# Side-chain changes at a nanobody interface with a Pontibacter STAS/SEC14 domain-containing protein

A surface that mixes nonpolar and charged groups poses a chemical problem for a binder. Covering hydrocarbon is generally favorable, but stripping water from a nearby charge is costly unless the charge gains a new partner. The site considered here, on a STAS/SEC14 domain-containing protein from Pontibacter, presented such a mixture across its helices and adjoining strands.

Target sequence: MTKIAELTSATGKTFLTIAYDAANNWIYNNWIGYVSPENVKLGSIAVLEAFQTHQTPYGLNDNQELVGRWDEAVDWIEQVWMPQAAAAGLRCYAHVTNQESFAAASAAEMESRTNGLFQMRIFGDMDSAKTWLKECQKSES

Starting nanobody (VHH) sequence: QLQLVESGGGLVQAGGSMRLSCAASRNINLTPVGWHRQAPGKQRELVAKIMLESLDYADSVKGRFTISRDNTKNTVYLQMNSLKVEDTAVYYCAAYYIIDEKTYWGQGTQVTVSS

Backbone model:
Amino acid sequence: MTKIAELTSATGKTFLTIAYDAANNWIYNNWIGYVSPENVKLGSIAVLEAFQTHQTPYGLNDNQELVGRWDEAVDWIEQVWMPQAAAAGLRCYAHVTNQESFAAASAAEMESRTNGLFQMRIFGDMDSAKTWLKECQKSES
Amino acid sequence: QLQLVESGGGLVQAGGSMRLSCAASRNINLTPVGWHRQAPGKQRELVAKIMLESLDYADSVKGRFTISRDNTKNTVYLQMNSLKVEDTAVYYCAAYYIIDEKTYWGQGTQVTVSS
Repeated sequence: MTKIAELTSATGKTFLTIAYDAANNWIYNNWIGYVSPENVKLGSIAVLEAFQTHQTPYGLNDNQELVGRWDEAVDWIEQVWMPQAAAAGLRCYAHVTNQESFAAASAAEMESRTNGLFQMRIFGDMDSAKTWLKECQKSES
Repeated sequence: QLQLVESGGGLVQAGGSMRLSCAASRNINLTPVGWHRQAPGKQRELVAKIMLESLDYADSVKGRFTISRDNTKNTVYLQMNSLKVEDTAVYYCAAYYIIDEKTYWGQGTQVTVSS
């Protein structure tokens, strides 16, 4: 994978790395530690920049090292970020979560969260997420 | 690359209103944009910033200035009401690219508020 960016908090701690996986043609995001609501917004906008730069509609969002909950940011992500990501061409976005969020949700529930703008799924492990993204790529070719 | 062009400046009486425009040469709908100003002999200061739907204002302009965006025109606006002589400055539009760590600046537009 080719590193695109490393974002640090005001205290100098890395909270997000962004890479392009050329072999699989997706953007890989790794969120690390506690991330303030402001840094969730900043990181999410940087992720949109990465999608536009590499013109890939596929993303793998790794939350396995994320600490705490994004309760204050969820509404902003759903109401603001997701429509903008869809407009930027996002098609399939896989999340890998820790135990603090749902490991899976129904397809209808995920589509409701995105308002049908793109496909989004939540997984408890990386292999399942990668398999789903590969299936998404085949259905679009 | 990205070009930003400010317009709408000029001479206005104190208490008046003026709207500045920042036209971008390409789509900036996802890009954070700010208005800065520099008065004679002073440092350039942030006046207003828009980041998707998040708005931020300098204390000196809160309630008088409004930043907004027209995504269909790749244009960001600064509506300035209740203008004061202290608002006299060159106003610059800036776009901030997070991954590239690059800021694009316009050339500026003069705003002069007469008493």

The structures were modelled rather than measured, so every effect on binding should be read as a prediction. Each candidate was made from the best design so far and compared with it. Residues were numbered sequentially along each chain, without an antibody numbering scheme.

## CDR1 on the helices and CDR3 beside the strands

The change L30D was predicted to destabilize the complex severely. In the starting design, Leu30 of the binder's CDR1 lay against target Leu48 and Gln84. With aspartate, the nanobody could not be placed reliably, plausibly because a carboxylate is costly to bury beside a leucine.

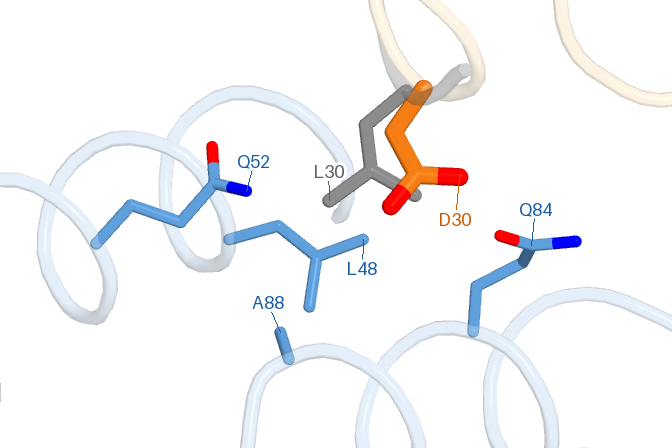
L30D laid onto the earlier pose near target Leu48, Gln52 and Gln84, with the old side chain gray, the new one orange and target residues blue. In every panel, a dashed line is a polar contact in that particular model; the text goes by what most predictions agree on, which may be fewer bonds.

I99L, in CDR3, came out behind in the prediction. Binder Ile99 had contacted target Ile4, Ala5, Ala46, Glu49 and Ala50, with a backbone hydrogen bond to Glu49. Leucine has the same size but branches farther from the backbone, which may have fitted this version of the interface less well. No dependable pose emerged to confirm that.

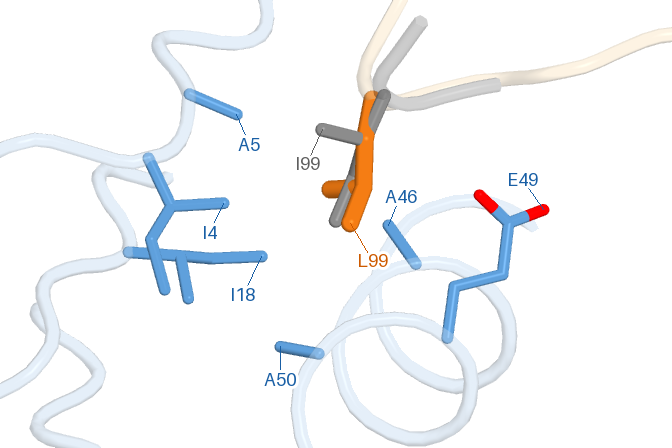
I99L with target Ile4, Ala5, Ala46, Glu49 and Ala50.

With L30V, the modelled interface improved, and the change was carried forward. Valine kept the contact with target Leu48 and exchanged Gln84 for Glu49 and Gln52. Elsewhere, binder Leu52 reached target Leu48 and binder Ile98 reached target Leu7, although binder Ser54 lost its hydrogen bond to target Lys41. The shorter side chain may have let the loops settle differently.

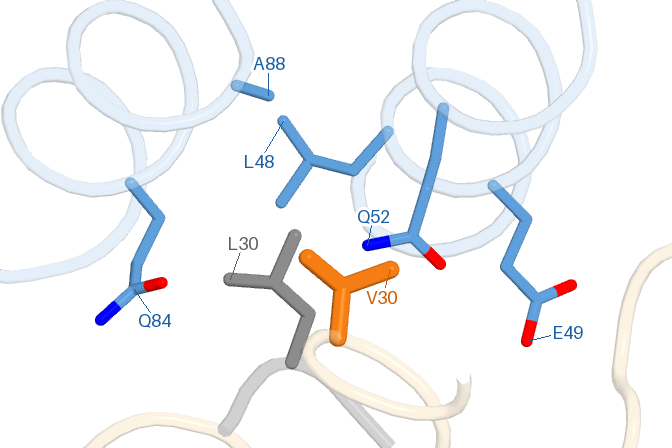
L30V with target Leu48, Glu49, Gln52 and Gln84.

The predicted effect of V30Y was negative, so valine stayed. Tyrosine still touched target Leu48 and Gln52 but no longer Glu49, suggesting that the rigid ring added bulk without useful packing.

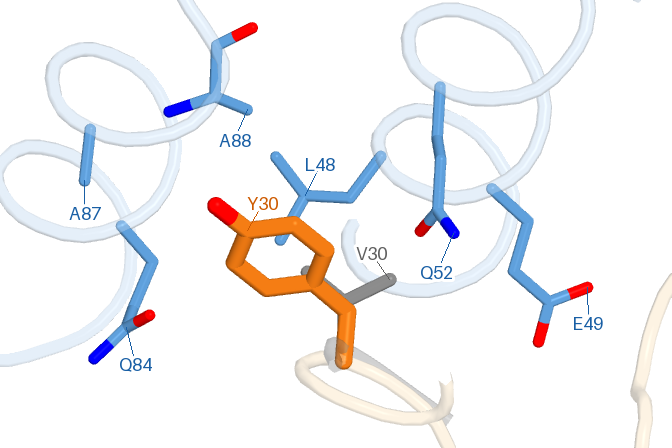
V30Y beside target Leu48, Glu49, Gln52 and Gln84.

The candidate P32S/M51V/I98L came out far behind in the prediction. Binder Pro32 had only grazed target Ile45 and Glu49, while Met51 had rested on Ile45. Binder Ile98 had covered target Leu7, Leu42, Ile45 and Ala46 and hydrogen-bonded to Glu49 through its backbone. Looser loop geometry or altered packing could have contributed, but the model gave no trustworthy arrangement, and the three changes could not be separated.

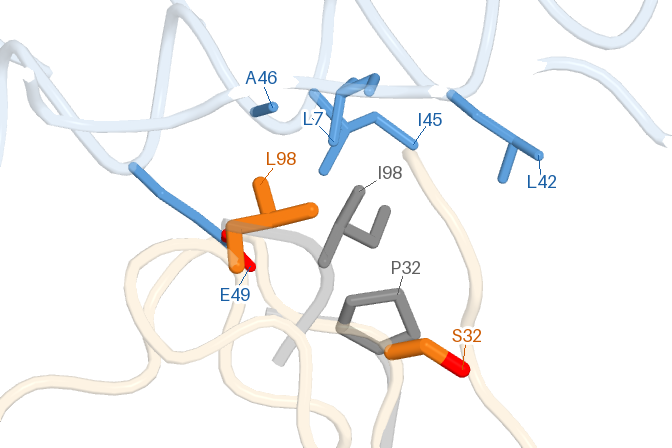
I98L and P32S laid onto the earlier pose, with target Leu7, Leu42, Ile45, Ala46 and Glu49.

V30R made the modelled interface deteriorate sharply. Valine's contacts with target Leu48, Glu49 and Gln52 gave way to an uncertain placement, even though Glu49 offered arginine an opposite charge. Together with the aspartate result, this suggested that position 30 tolerated charge of either sign poorly.

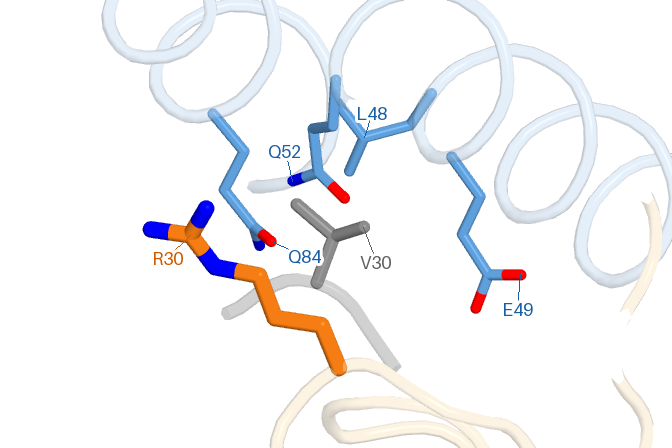
V30R near target Leu48, Glu49, Gln52 and Gln84.

## CDR3 around target Glu49 and Glu6

I99V left the prediction essentially unchanged, and isoleucine was retained. Valine preserved the contacts with target Ile4, Ala5 and Glu49, including the backbone hydrogen bond, and also touched Ala46. Both side chains branch next to the backbone, and isoleucine's extra carbon appeared dispensable.

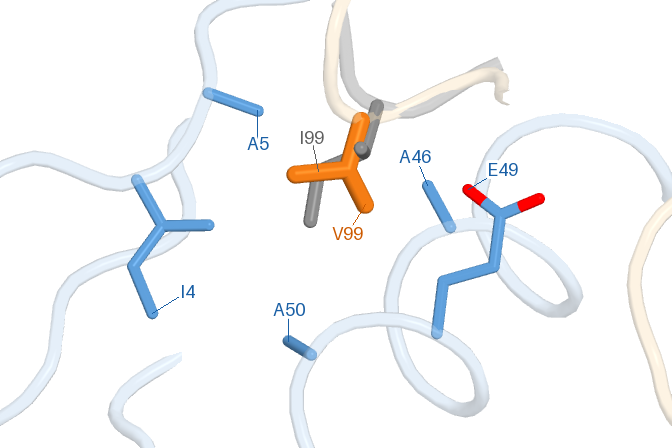
I99V with target Ile4, Ala5, Ala46, Glu49 and Ala50.

E101K was predicted to stabilize the complex and entered the best design so far. Both side chains made only marginal contact with target Glu6, so relief of repulsion between like charges was a possible explanation. Binder Glu53 gained a hydrogen bond to target Trp76, and binder Tyr97 came to rest on target Glu49. The contacts of binder Leu52 with target Leu48 and binder Ile98 with target Leu7 were lost.

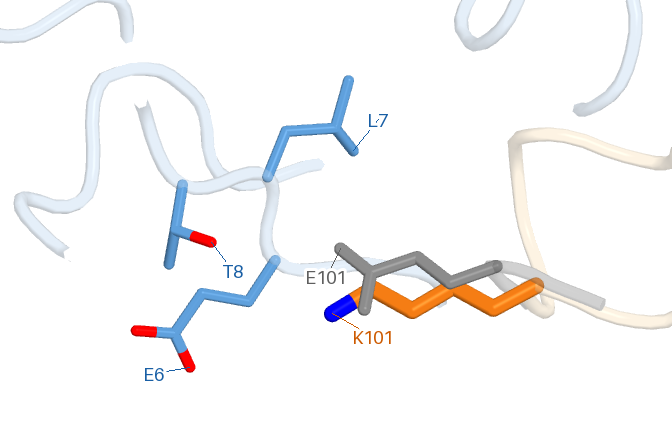
E101K beside target Glu6, Leu7 and Thr8.

For M51V/Y96W/I98V, the predicted effect was neutral, and the changes were not kept. Binder Val98 held isoleucine's contacts with target Leu42, Ile45 and Ala46 and its backbone bond to Glu49. Binder Val51 only brushed target Ile45, and Trp96 remained as peripheral to Glu49 as tyrosine had been. The hydrogen bond to target Trp76 disappeared, while binder Lys101 bonded to the backbone of target Glu6 and Ile99 met Ala5, so gains and losses may have cancelled.

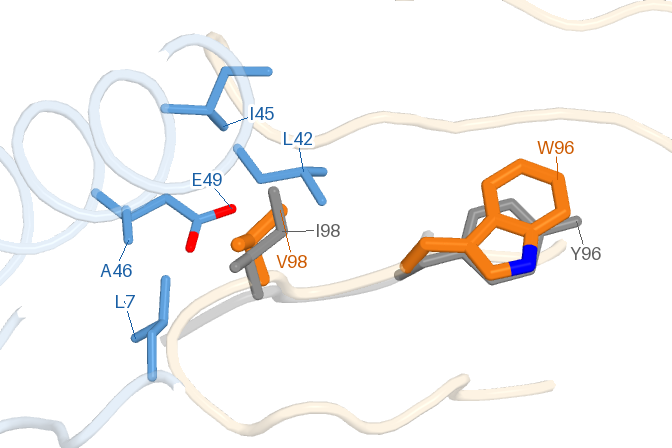
I98V and Y96W with target Leu42, Ile45, Ala46 and Glu49.

Y97S came out ahead in the prediction and was adopted. Where tyrosine had leaned on target Glu49, serine formed a hydrogen bond, and a small hydroxyl donor probably suited the carboxylate better than a ring did. Binder Asn27 and the backbone of Asn29 also engaged target Gln52, and binder Leu52 regained target Leu48. The bond to target Trp76 and a contact with Ala50 were given up.

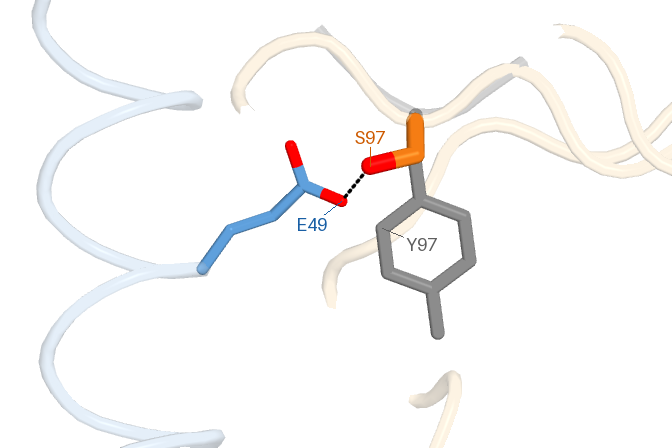
Y97S next to target Glu49.

## CDR2 near target Trp76 and Val80

The modelled interface was about as favorable with E53N as without it, and glutamate remained. Either residue lay against target Val80, suggesting that the charge mattered little in this pose. The backbone bond from binder Asn29 to target Gln52 was lost without evident cost.

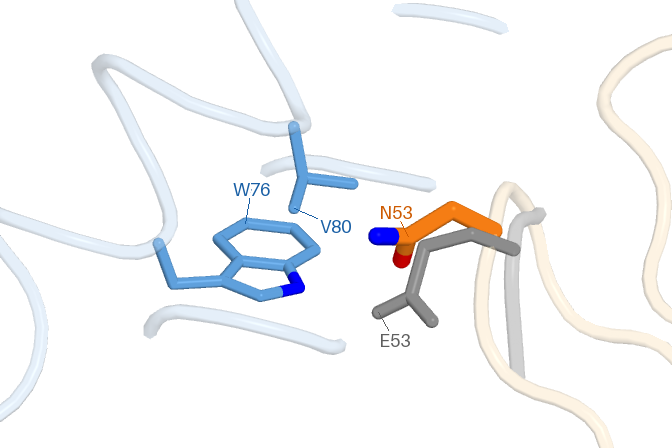
E53N with target Trp76 and Val80.

M51F/L52S/E53I was predicted to destabilize the complex. Binder Phe51 and Ile53 maintained the contacts with target Ile45 and Val80, respectively. Binder Leu52, however, had spanned target Ile45, Leu48, Trp76, Val80 and Gln84, whereas serine scarcely reached Trp76 and Val80. Uncovering this largely nonpolar patch was a likely cost, although L52S was not tested alone and CDR1 also lost its backbone bonds to target Gln52.

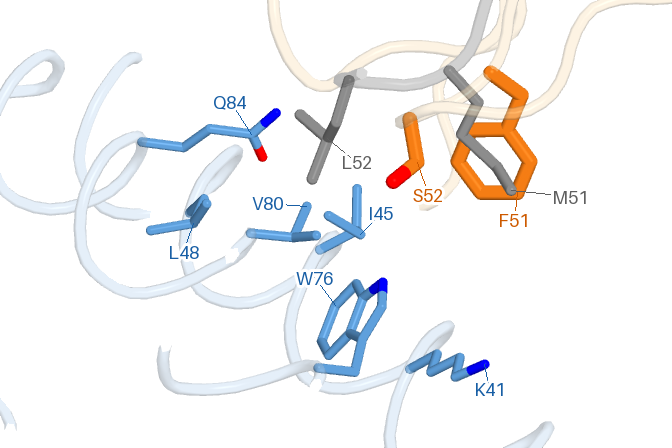
L52S and M51F with target Ile45, Leu48, Trp76, Val80 and Gln84.

## CDR1 and CDR3 across the helical face

With S97I/I98L/I99L, the modelled interface deteriorated greatly. Binder Ile97 had no hydroxyl to replace serine's hydrogen bond to target Glu49, and binder Asn27 and Asn29 disengaged from target Gln52. Both leucines kept their backbone bonds to Glu49, but their packing shifted, dropping target Leu7 and Ala5 and adding Ala50. The lost polar contacts and the altered branching may both have mattered.

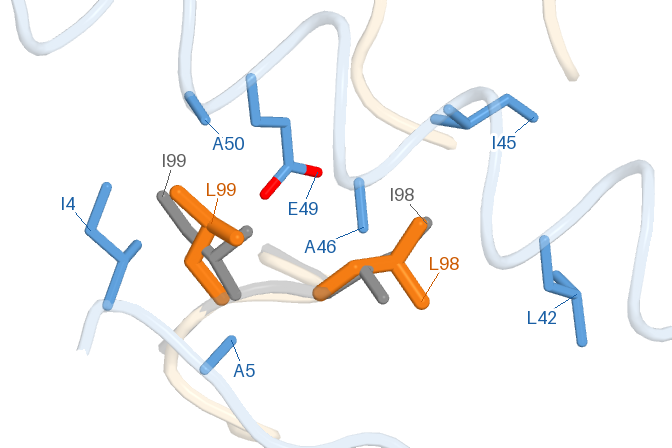
I99L and I98L with target Ile4, Ala5, Leu42, Ile45, Ala46 and Glu49.

The predicted effect of N27S/V30A/I98K was strongly negative. Binder Asn27 had bonded to target Gln52, Val30 had touched Leu48, Glu49 and Gln52, and Ile98 had occupied the nonpolar surface around Leu42 and Ile45. No reliable pose was obtained afterward. Placing a lysine charge on that surface was a plausible liability, but its effect could not be distinguished from that of trimming CDR1.

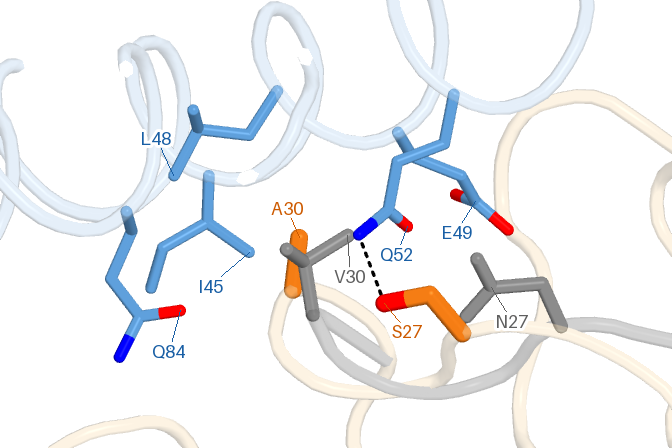
V30A and N27S near target Ile45, Leu48, Glu49 and Gln52.

V30L/I99L/K101S was predicted to stabilize the complex and became the best design so far. Binder Leu30 now lay among target Ile45, Leu48, Trp76, Val80, Trp81 and Gln84, a broader seat than it had in the starting design. Binder Leu99 kept the backbone bond to target Glu49 and traded Ala5 for Ala50. Ser101 made no lasting contact, giving up lysine's bond to the backbone of target Glu6.

Nearby, binder Arg26 gained a salt bridge to target Glu49 and a hydrogen bond to Gln52, and binder Asn29 switched from Gln52 to Gln84. Binder Thr31 lost a bond to target Glu49, and Met51 left Ile45. Leucine had earlier trailed valine at position 30 and isoleucine at position 99, so the gain appeared to depend on the surrounding sequence and could not be assigned to any one change.

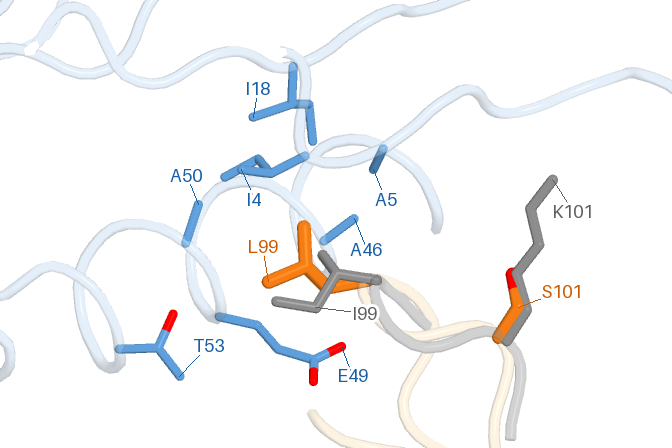
I99L and K101S with target Ile4, Ala5, Ala46, Glu49 and Ala50.

L99H came out far behind in the prediction, and leucine was kept. Histidine hydrogen-bonded to target Glu49, but the nanobody adopted a different pose, without leucine's packing against Ile4, Ala46 and Ala50. A polar ring apparently could not substitute for an aliphatic side chain there.

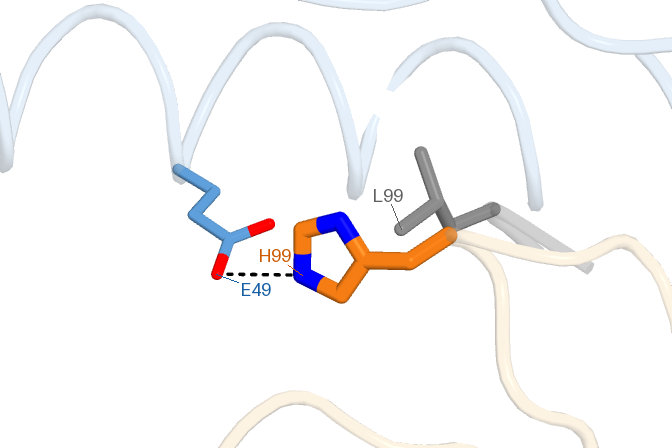
L99H beside target Glu49, with the old binder laid onto the new pose.

## The assembled interface

The best design overall was the candidate produced by V30L/I99L/K101S. It differed from the start by Y97S/I99L/E101S, came out far ahead of it in the prediction, and had a confidently modelled interface.

Final nanobody sequence: QLQLVESGGGLVQAGGSMRLSCAASRNINLTPVGWHRQAPGKQRELVAKIMLESLDYADSVKGRFTISRDNTKNTVYLQMNSLKVEDTAVYYCAAYSILDSKTYWGQGTQVTVSS

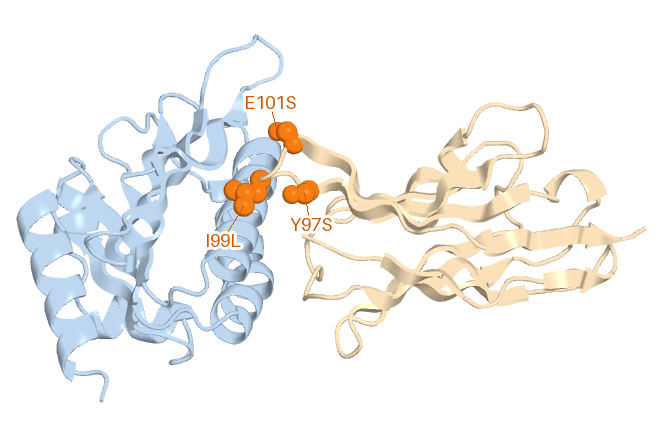
The whole final complex, with the target pale blue, the binder pale orange and the side chains that differ from the start as orange spheres.

The predictions favored aliphatic side chains on two nonpolar patches, with polar partners for target Glu49. In CDR3, binder Ile98 covered target Leu7, Leu42, Ile45 and Ala46, while Leu99 covered Ile4, Ala46 and Ala50. Valine appeared tolerable at either position in the settings tried. In CDR1, binder Leu30 reached the patch around target Leu48, Trp76 and Trp81. The preferred branching at positions 30 and 99 depended on the rest of the design.

Target Glu49 was best served by the backbone of binder residues 98 and 99, a small hydroxyl at position 97 and, in the final model, Arg26. CDR2 supplied nonpolar contacts through Met51 and Leu52, which ended beside target Leu42, while binder Glu53 paired with target Lys41. The predictions disfavored charge or an aromatic ring at position 30 and histidine at position 99. Less certainly, because those changes came in groups, they also disfavored serine at 52, isoleucine at 97, and leucine or lysine at 98.